# Designing a minibinder against UPF0201 protein Mzhil_2008

Our target is UPF0201 protein Mzhil_2008, from Methanosarcinaceae.

Target sequence: MIDVEISAAVNPTENCSRIMDGIDNIFPQIEMELKKSAGAYNIIGHGKLNSLERMHDLLRKEKILDTARKELEKGQSSDGSYTCILINKQVATVGHINFPATEEPLGSIHLTIKAHSRKELESLFEWLAPHTRDGVPETELDISYVKE

Starting binder: SEERKKKKQVKLFQRQLKKYGAEISEEKAEKYYDAYMKDKDKNNEVMMYIDEDDNFVLNYFGTEITFFKDKKRVKVGDEEGDSDGNSEALSIIQ

Modelled complex:
Amino acid sequence: MIDVEISAAVNPTENCSRIMDGIDNIFPQIEMELKKSAGAYNIIGHGKLNSLERMHDLLRKEKILDTARKELEKGQSSDGSYTCILINKQVATVGHINFPATEEPLGSIHLTIKAHSRKELESLFEWLAPHTRDGVPETELDISYVKE
Amino acid sequence: SEERKKKKQVKLFQRQLKKYGAEISEEKAEKYYDAYMKDKDKNNEVMMYIDEDDNFVLNYFGTEITFFKDKKRVKVGDEEGDSDGNSEALSIIQ
Repeated sequence: MIDVEISAAVNPTENCSRIMDGIDNIFPQIEMELKKSAGAYNIIGHGKLNSLERMHDLLRKEKILDTARKELEKGQSSDGSYTCILINKQVATVGHINFPATEEPLGSIHLTIKAHSRKELESLFEWLAPHTRDGVPETELDISYVKE
Repeated sequence: SEERKKKKQVKLFQRQLKKYGAEISEEKAEKYYDAYMKDKDKNNEVMMYIDEDDNFVLNYFGTEITFFKDKKRVKVGDEEGDSDGNSEALSIIQ
């Protein structure tokens, strides 16, 4: 069972609704809520495997499968059951997906994908961001393949 | 589409209020969403959030409504009452 979590900080100088729109551009099926603490906002969102379907399409449209695969593997936990990666917060507001090398000055979108096992998470990597040859995916799995 | 996004947000708003013991008609929830969309690029005076005490807060053009997590109280500005006043509190949405 795949669980997806999204979070992003909203600094006092930022427009909260624009950041939420950016997240919605990549994760339209995630239900978001705002939390306010110490005068600042945080966006929190939760979803399941289907919440990654738009991201799946965007990675192919923008031809960044290799980059995405590298980031997913880099963010993988030591037991292999989850990954944490960064997505550019500002670029999301214009409907594109970008992977910053480190946390951006005003914060990034944090994507956490949790699986019940390493095997399940790595099956998700094969569906979401397969390895490519000459920019073409070596395999294209159906989303049902990720389910147990 | 914009219509799909509106439907999603209206349902989320209705569900959120219900968690806090309040109910809002679809018509009034749509009016809130329309006000949010009109305001969001200007003053950010129409928005909702969860505060540090896990209460649900609704801001509507300078009027703040707090639906408390106990589901028994509502606060409009500085005036607190019991949840029987939820419908009256939401009447500010026009």

Every structure and binding outcome we discuss is computed rather than measured.

## Variant 1: K5H+K8F+N44Y

We begin with K5H+K8F+N44Y, which is predicted to be strongly deleterious. In the starting binder, K5 forms a salt bridge with target D24, K8 hydrogen-bonds to the backbone of target P28 and I30, and N44 grazes target N15 and S17. With rings at all three positions, the model cannot place the binder reliably. Losing the lysines' charged tips is a plausible cause, though we cannot single out one substitution.

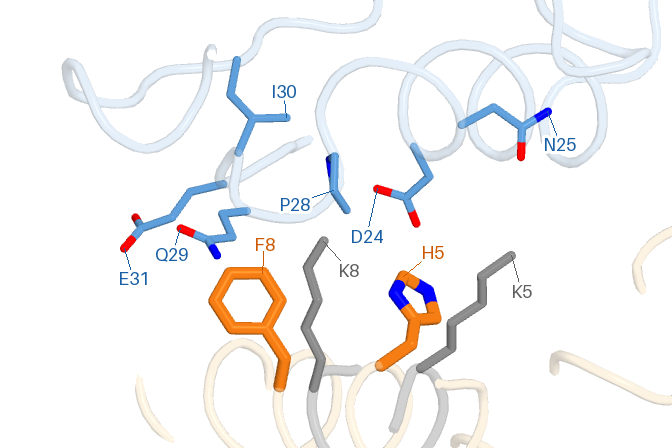
K8F and K5H near target D24, P28 and I30, with old side chains gray, new ones orange and target residues blue. Each close-up shows one of several predicted models, with close polar atoms joined by dashes; only those that persist from model to model count as bonds in the text.

## Variant 2: F61L

F61L gives a better predicted binder. Neither residue at this binder loop position makes a lasting contact with the target, so the interface offers no explanation. We carry F61L forward.

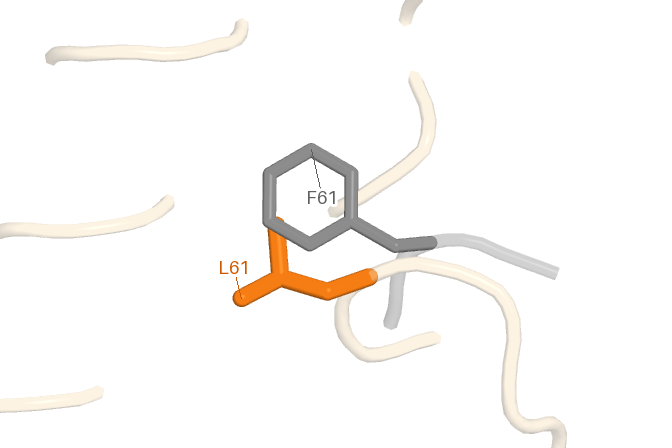
F61L, with no target residue close enough to draw.

## Variant 3: E26K+Y36S+Q94N

E26K+Y36S+Q94N is predicted to be beneficial. Of these binder positions, only 36 meets the target: the tyrosine rests against target S17, while the serine just brushes it.

Now look at the binder's first helix. K5 trades target D24 for a salt bridge with D21 and a hydrogen bond to N25, and binder R4 takes over D24. Meanwhile, hydrogen bonds from binder K40 to target S17 and binder E52 to target S37 disappear. The fuller charge pairing may explain the gain, but no single substitution can take the credit. All three join F61L in the best design so far.

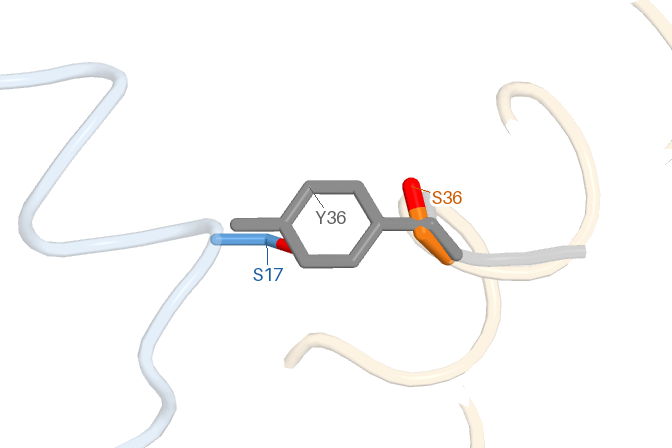
Y36S beside target S17, with the old binder laid onto the new pose.

## Variant 4: K5Y+L12Q+Y49W

With K5Y+L12Q+Y49W, the model finds binding far less likely. Binder Y5 still lies against target D21 and D24, but loses the lysine's salt bridge and hydrogen bond. Binder Q12 swaps packing against target E31 for a hydrogen bond to the target's M32 backbone, while W49 keeps the tyrosine's partners. The binder shifts, and its R4 releases target D24. Weakened charge pairing is a reasonable suspect, and we keep none of these substitutions.

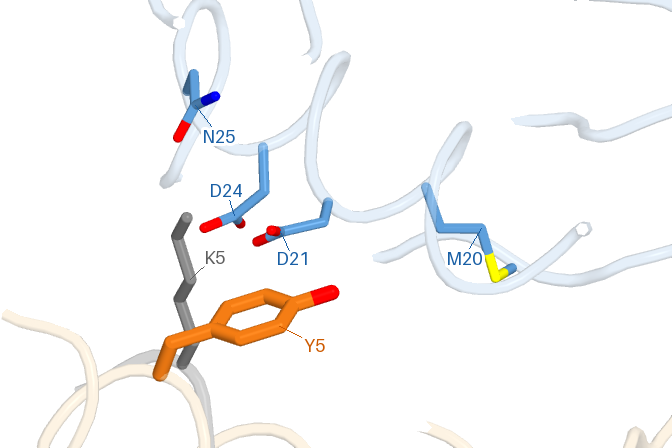
K5Y among target D21, D24 and N25.

## Variant 5: R4E

R4E alone makes a much poorer predicted binder. The salt bridge to target D24 vanishes, and the binder's hydrogen bonds from K5 to target N25, and from the D39 and K40 backbone to target N15, go too. New packing by binder V46 does not compensate. Presumably a negative charge is unwelcome beside this acidic patch, so R4 stays.

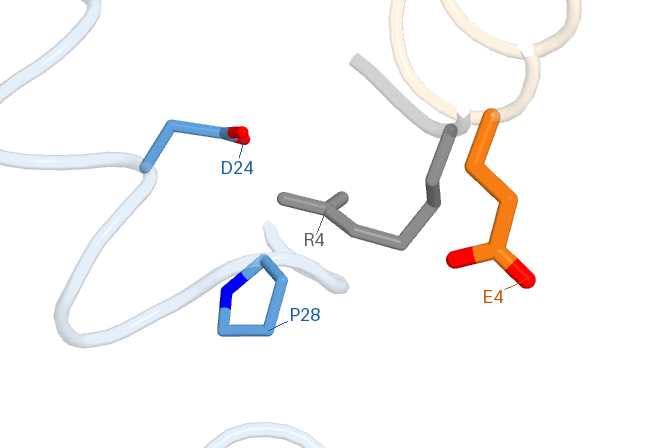
R4E near target D24 and P28.

## Variant 6: R4L+M47E+I50Y

R4L+M47E+I50Y is predicted to be severely deleterious, leaving no dependable bound arrangement. Consider what the original binder residues do. R4 pairs with target D24, M47 nestles against target C16, L34 and Y41, and I50 makes backbone hydrogen bonds with target L34 and K36. Removing a salt bridge and charging a hydrophobic contact could both hurt, but this rejected variant cannot separate them.

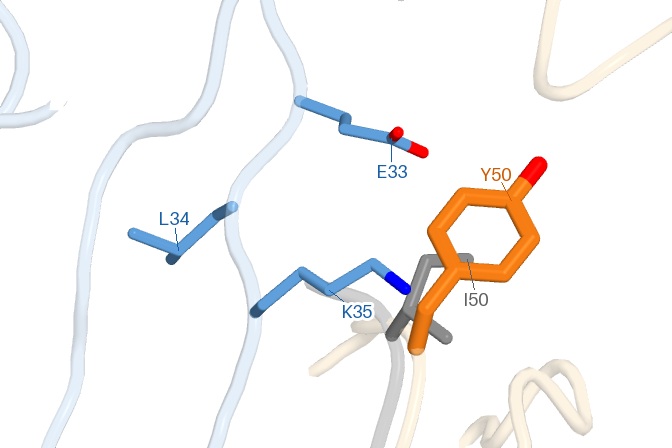
I50Y alongside target E33, L34 and K35.

## Variant 7: E79K

E79K is predicted to be neutral. This position, on the binder's fifth strand, has no persistent target contact with either charge, which fits the result. We retain E79.

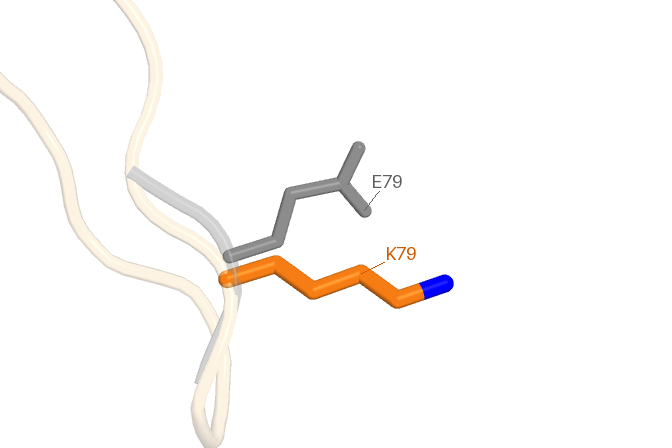
E79K, with no target residue within drawing range.

## Variant 8: Y49G

By the model, Y49G is far less likely to bind. Binder Y49 lies against target L34, K36 and Y41; with glycine, the model finds no convincing placement. Glycine removes the packing surface and also makes a strand more flexible, and either could matter. We keep the tyrosine.

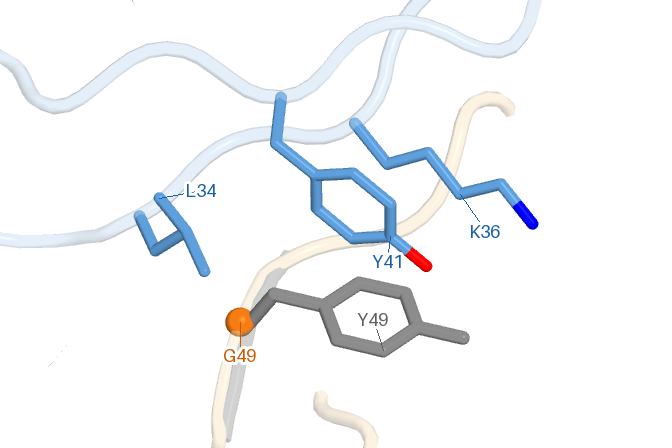
Y49G by target L34, K36 and Y41, with the variant laid onto the earlier design's pose.

## Variant 9: R4T+R15L+Y49R

R4T+R15L+Y49R yields a far poorer predicted binder. Binder positions 4 and 15 lose their salt bridges to target D24 and E31. Binder R49 leaves the tyrosine's site and only skims target P12, E14 and C16. The binder settles differently and finds new contacts, including backbone pairing between its M48 and target C16, but these apparently cannot replace the old ones. We set this variant aside.

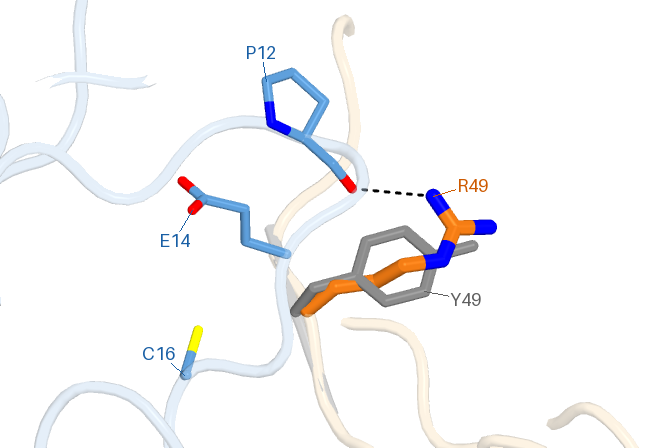
Y49R near target P12, E14 and C16, with the old binder laid onto the new pose.

## Variant 10: R4Q+S36N+N44A

R4Q+S36N+N44A is predicted to be deleterious. Binder Q4 does not hold target D24, and N36 loses the serine's light touch on target S17. In the best design so far, binder N44 hydrogen-bonds to target N15 and the backbone of E14 and C16, which an alanine side chain cannot do. The binder moves, perhaps because separate polar anchors go together, and we carry nothing forward.

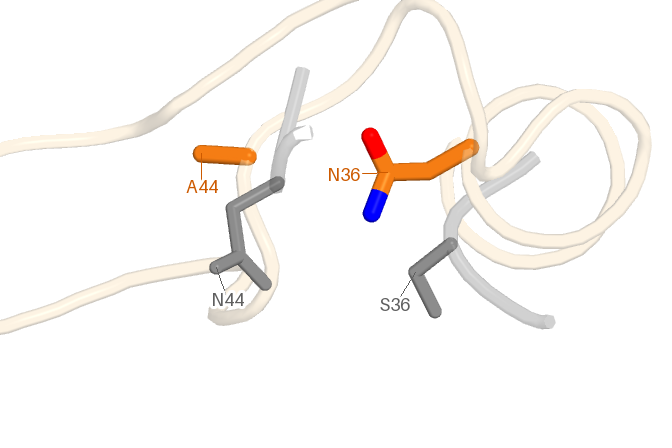
N44A and S36N, with the old binder laid onto the new pose and no target residue close enough to draw.

## Variant 11: K40Y

K40Y makes binding less likely, by the model. Binder K40 offers a salt bridge to target D21 and a backbone hydrogen bond to target N15. The tyrosine instead leans on target S17 and bonds to its backbone. Other contacts rearrange, with binder D39 releasing target N15 and K5 releasing target N25. The bulky ring may be nudging the interface out of position, so K40 remains.

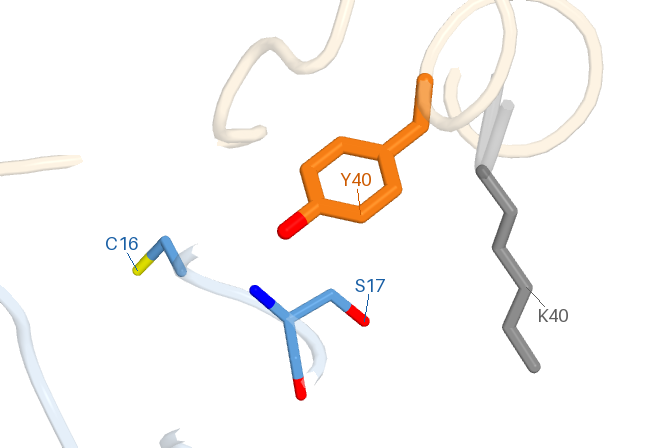
K40Y beside target C16 and S17, with the old binder laid onto the new pose.

## Variant 12: R4Y+S36E+K40R

For R4Y+S36E+K40R, the prediction is strongly deleterious. Binder Y4 gives up target D24 and merely grazes P28 and Q29, while binder E36 finds no stable partner. Binder R40 keeps its positive charge, yet hydrogen-bonds to target S17 instead of pairing with D21. Losing R4 again accompanies a poorer result, though the other substitutions may contribute. We discard all three.

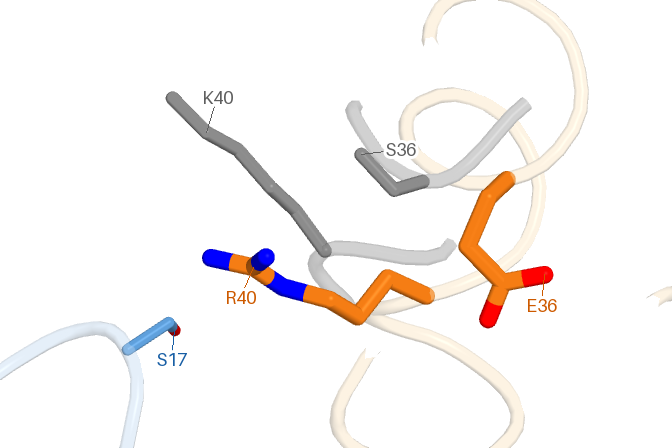
K40R and S36E near target S17, with the old binder laid onto the new pose.

## Variant 13: K40S

K40S comes out neutral in the prediction. The serine keeps none of the lysine's contacts, but binder S36 and M37 now engage target S17. So this salt bridge to target D21 looks dispensable, and the trouble with K40Y more plausibly comes from bulk than from lost charge. With no gain, we keep K40.

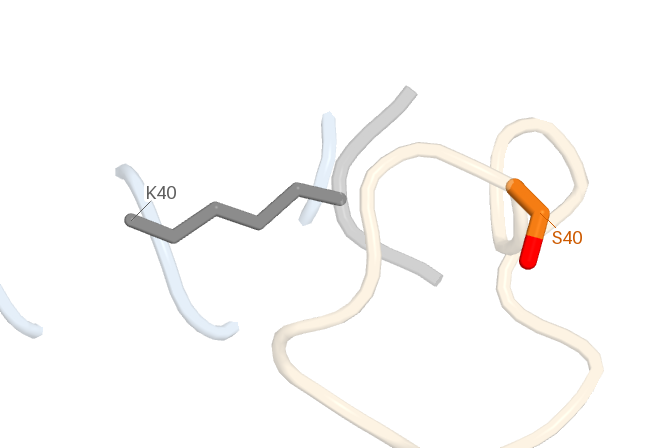
K40S, with the old binder laid onto the new pose and no target residue near enough to show.

## Variant 14: D41S

D41S leaves predicted binding about the same. Binder D41, in a loop, only brushes target N15 and R18, and the serine has no regular partner. Binder K40 and N44 lose hydrogen bonds to target N15, while binder S36 gains bonds to target N15 and S17. This edge seems able to exchange polar partners at little cost. D41 stays.

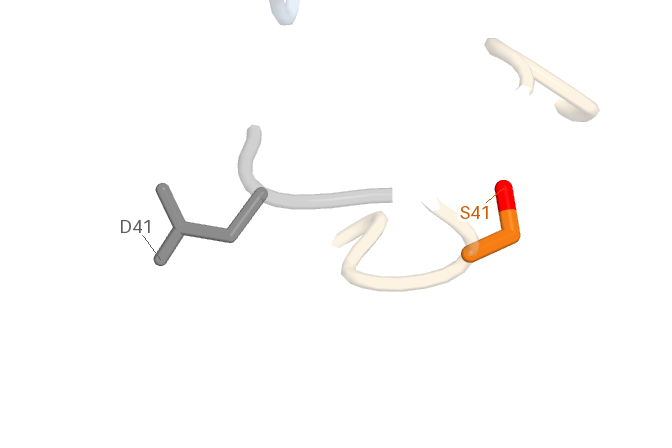
D41S, with the old binder laid onto the new pose and no target residue in range.

## Variant 15: M47D

M47D is a much poorer predicted binder. The methionine's contacts with target C16, L34 and Y41 give way to a complex the model cannot settle on. A short, charged aspartate probably suits this largely hydrophobic surface badly, and we retain M47.

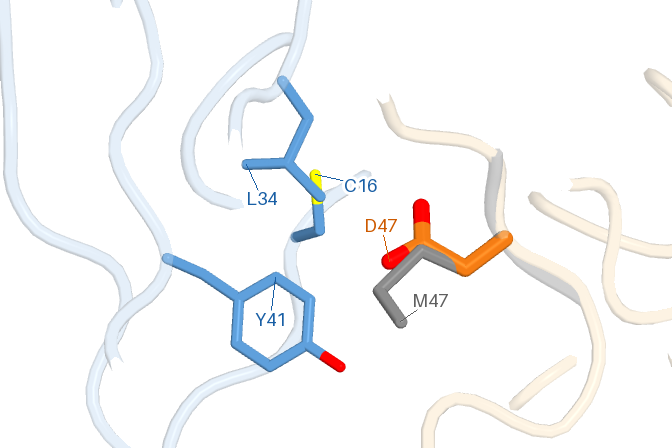
M47D by target C16, L34 and Y41, with the variant laid onto the earlier design's pose.

## Variant 16: M47Q

M47Q is also predicted to be strongly deleterious. The glutamine leaves target L34 and Y41 and makes only glancing contact with target E14 and C16. The binder shifts, breaking the salt bridge from its K5 to target D21. Glutamine is uncharged and close to methionine in size, so we infer that this site needs hydrophobic character. Again M47 stays.

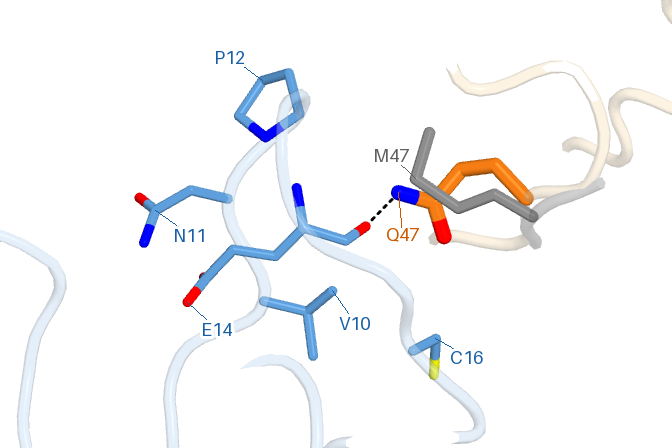
M47Q near target E14 and C16, with the old binder laid onto the new pose.

## Variant 17: I50L

I50L is predicted to make no real difference. The leucine preserves the backbone hydrogen bonds with target L34 and K36 and adds packing against target K35. Strand pairing works through the main chain, which may be why this similar side chain is tolerated. We keep I50.

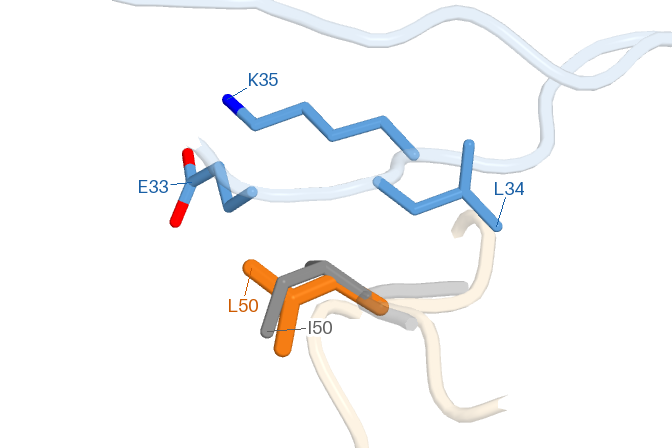
I50L alongside target E33, L34 and K35.

## What this target wants from a binder

The best design overall is variant 3, carrying E26K+Y36S+F61L+Q94N. It is a far better predicted binder than the start, with a confidently modelled interface, even though none of its substituted residues makes a firm target contact.

Final binder: SEERKKKKQVKLFQRQLKKYGAEISKEKAEKYYDASMKDKDKNNEVMMYIDEDDNFVLNYLGTEITFFKDKKRVKVGDEEGDSDGNSEALSIIN

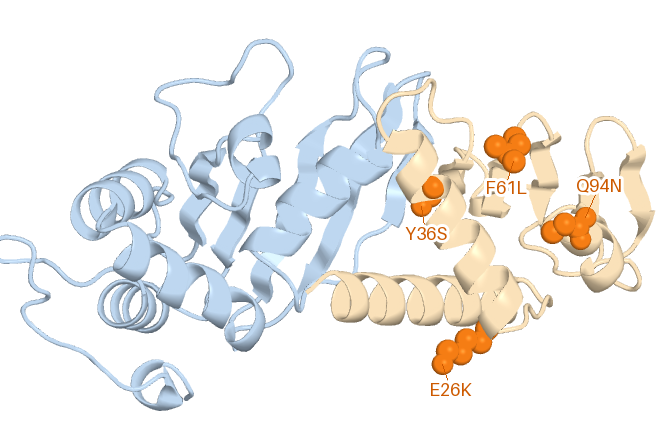
The final complex, with the target pale blue, the binder pale orange and side chains that differ from the start as orange spheres.

The predictions favor a positively charged face on the binder's first helix, with R4, K5, K8 and R15 meeting target D21, D24 and E31, and binder L12 resting against E31. Only position 4 is tested alone, and there charge reversal is costly.

They also favor a binder strand with hydrophobic methionine at 47 and aromatic tyrosine at 49, covering target C16, L34, K36 and Y41. Binder position 50 supplies backbone pairing and accepts isoleucine or leucine. Near target N15 and S17, the binder's polar contacts look more adaptable, with serine tolerated at 40 or 41.

The predictions argue against stripping positive charge from the first helix, or placing a polar residue at binder position 47, glycine at 49 or a bulky ring at 40.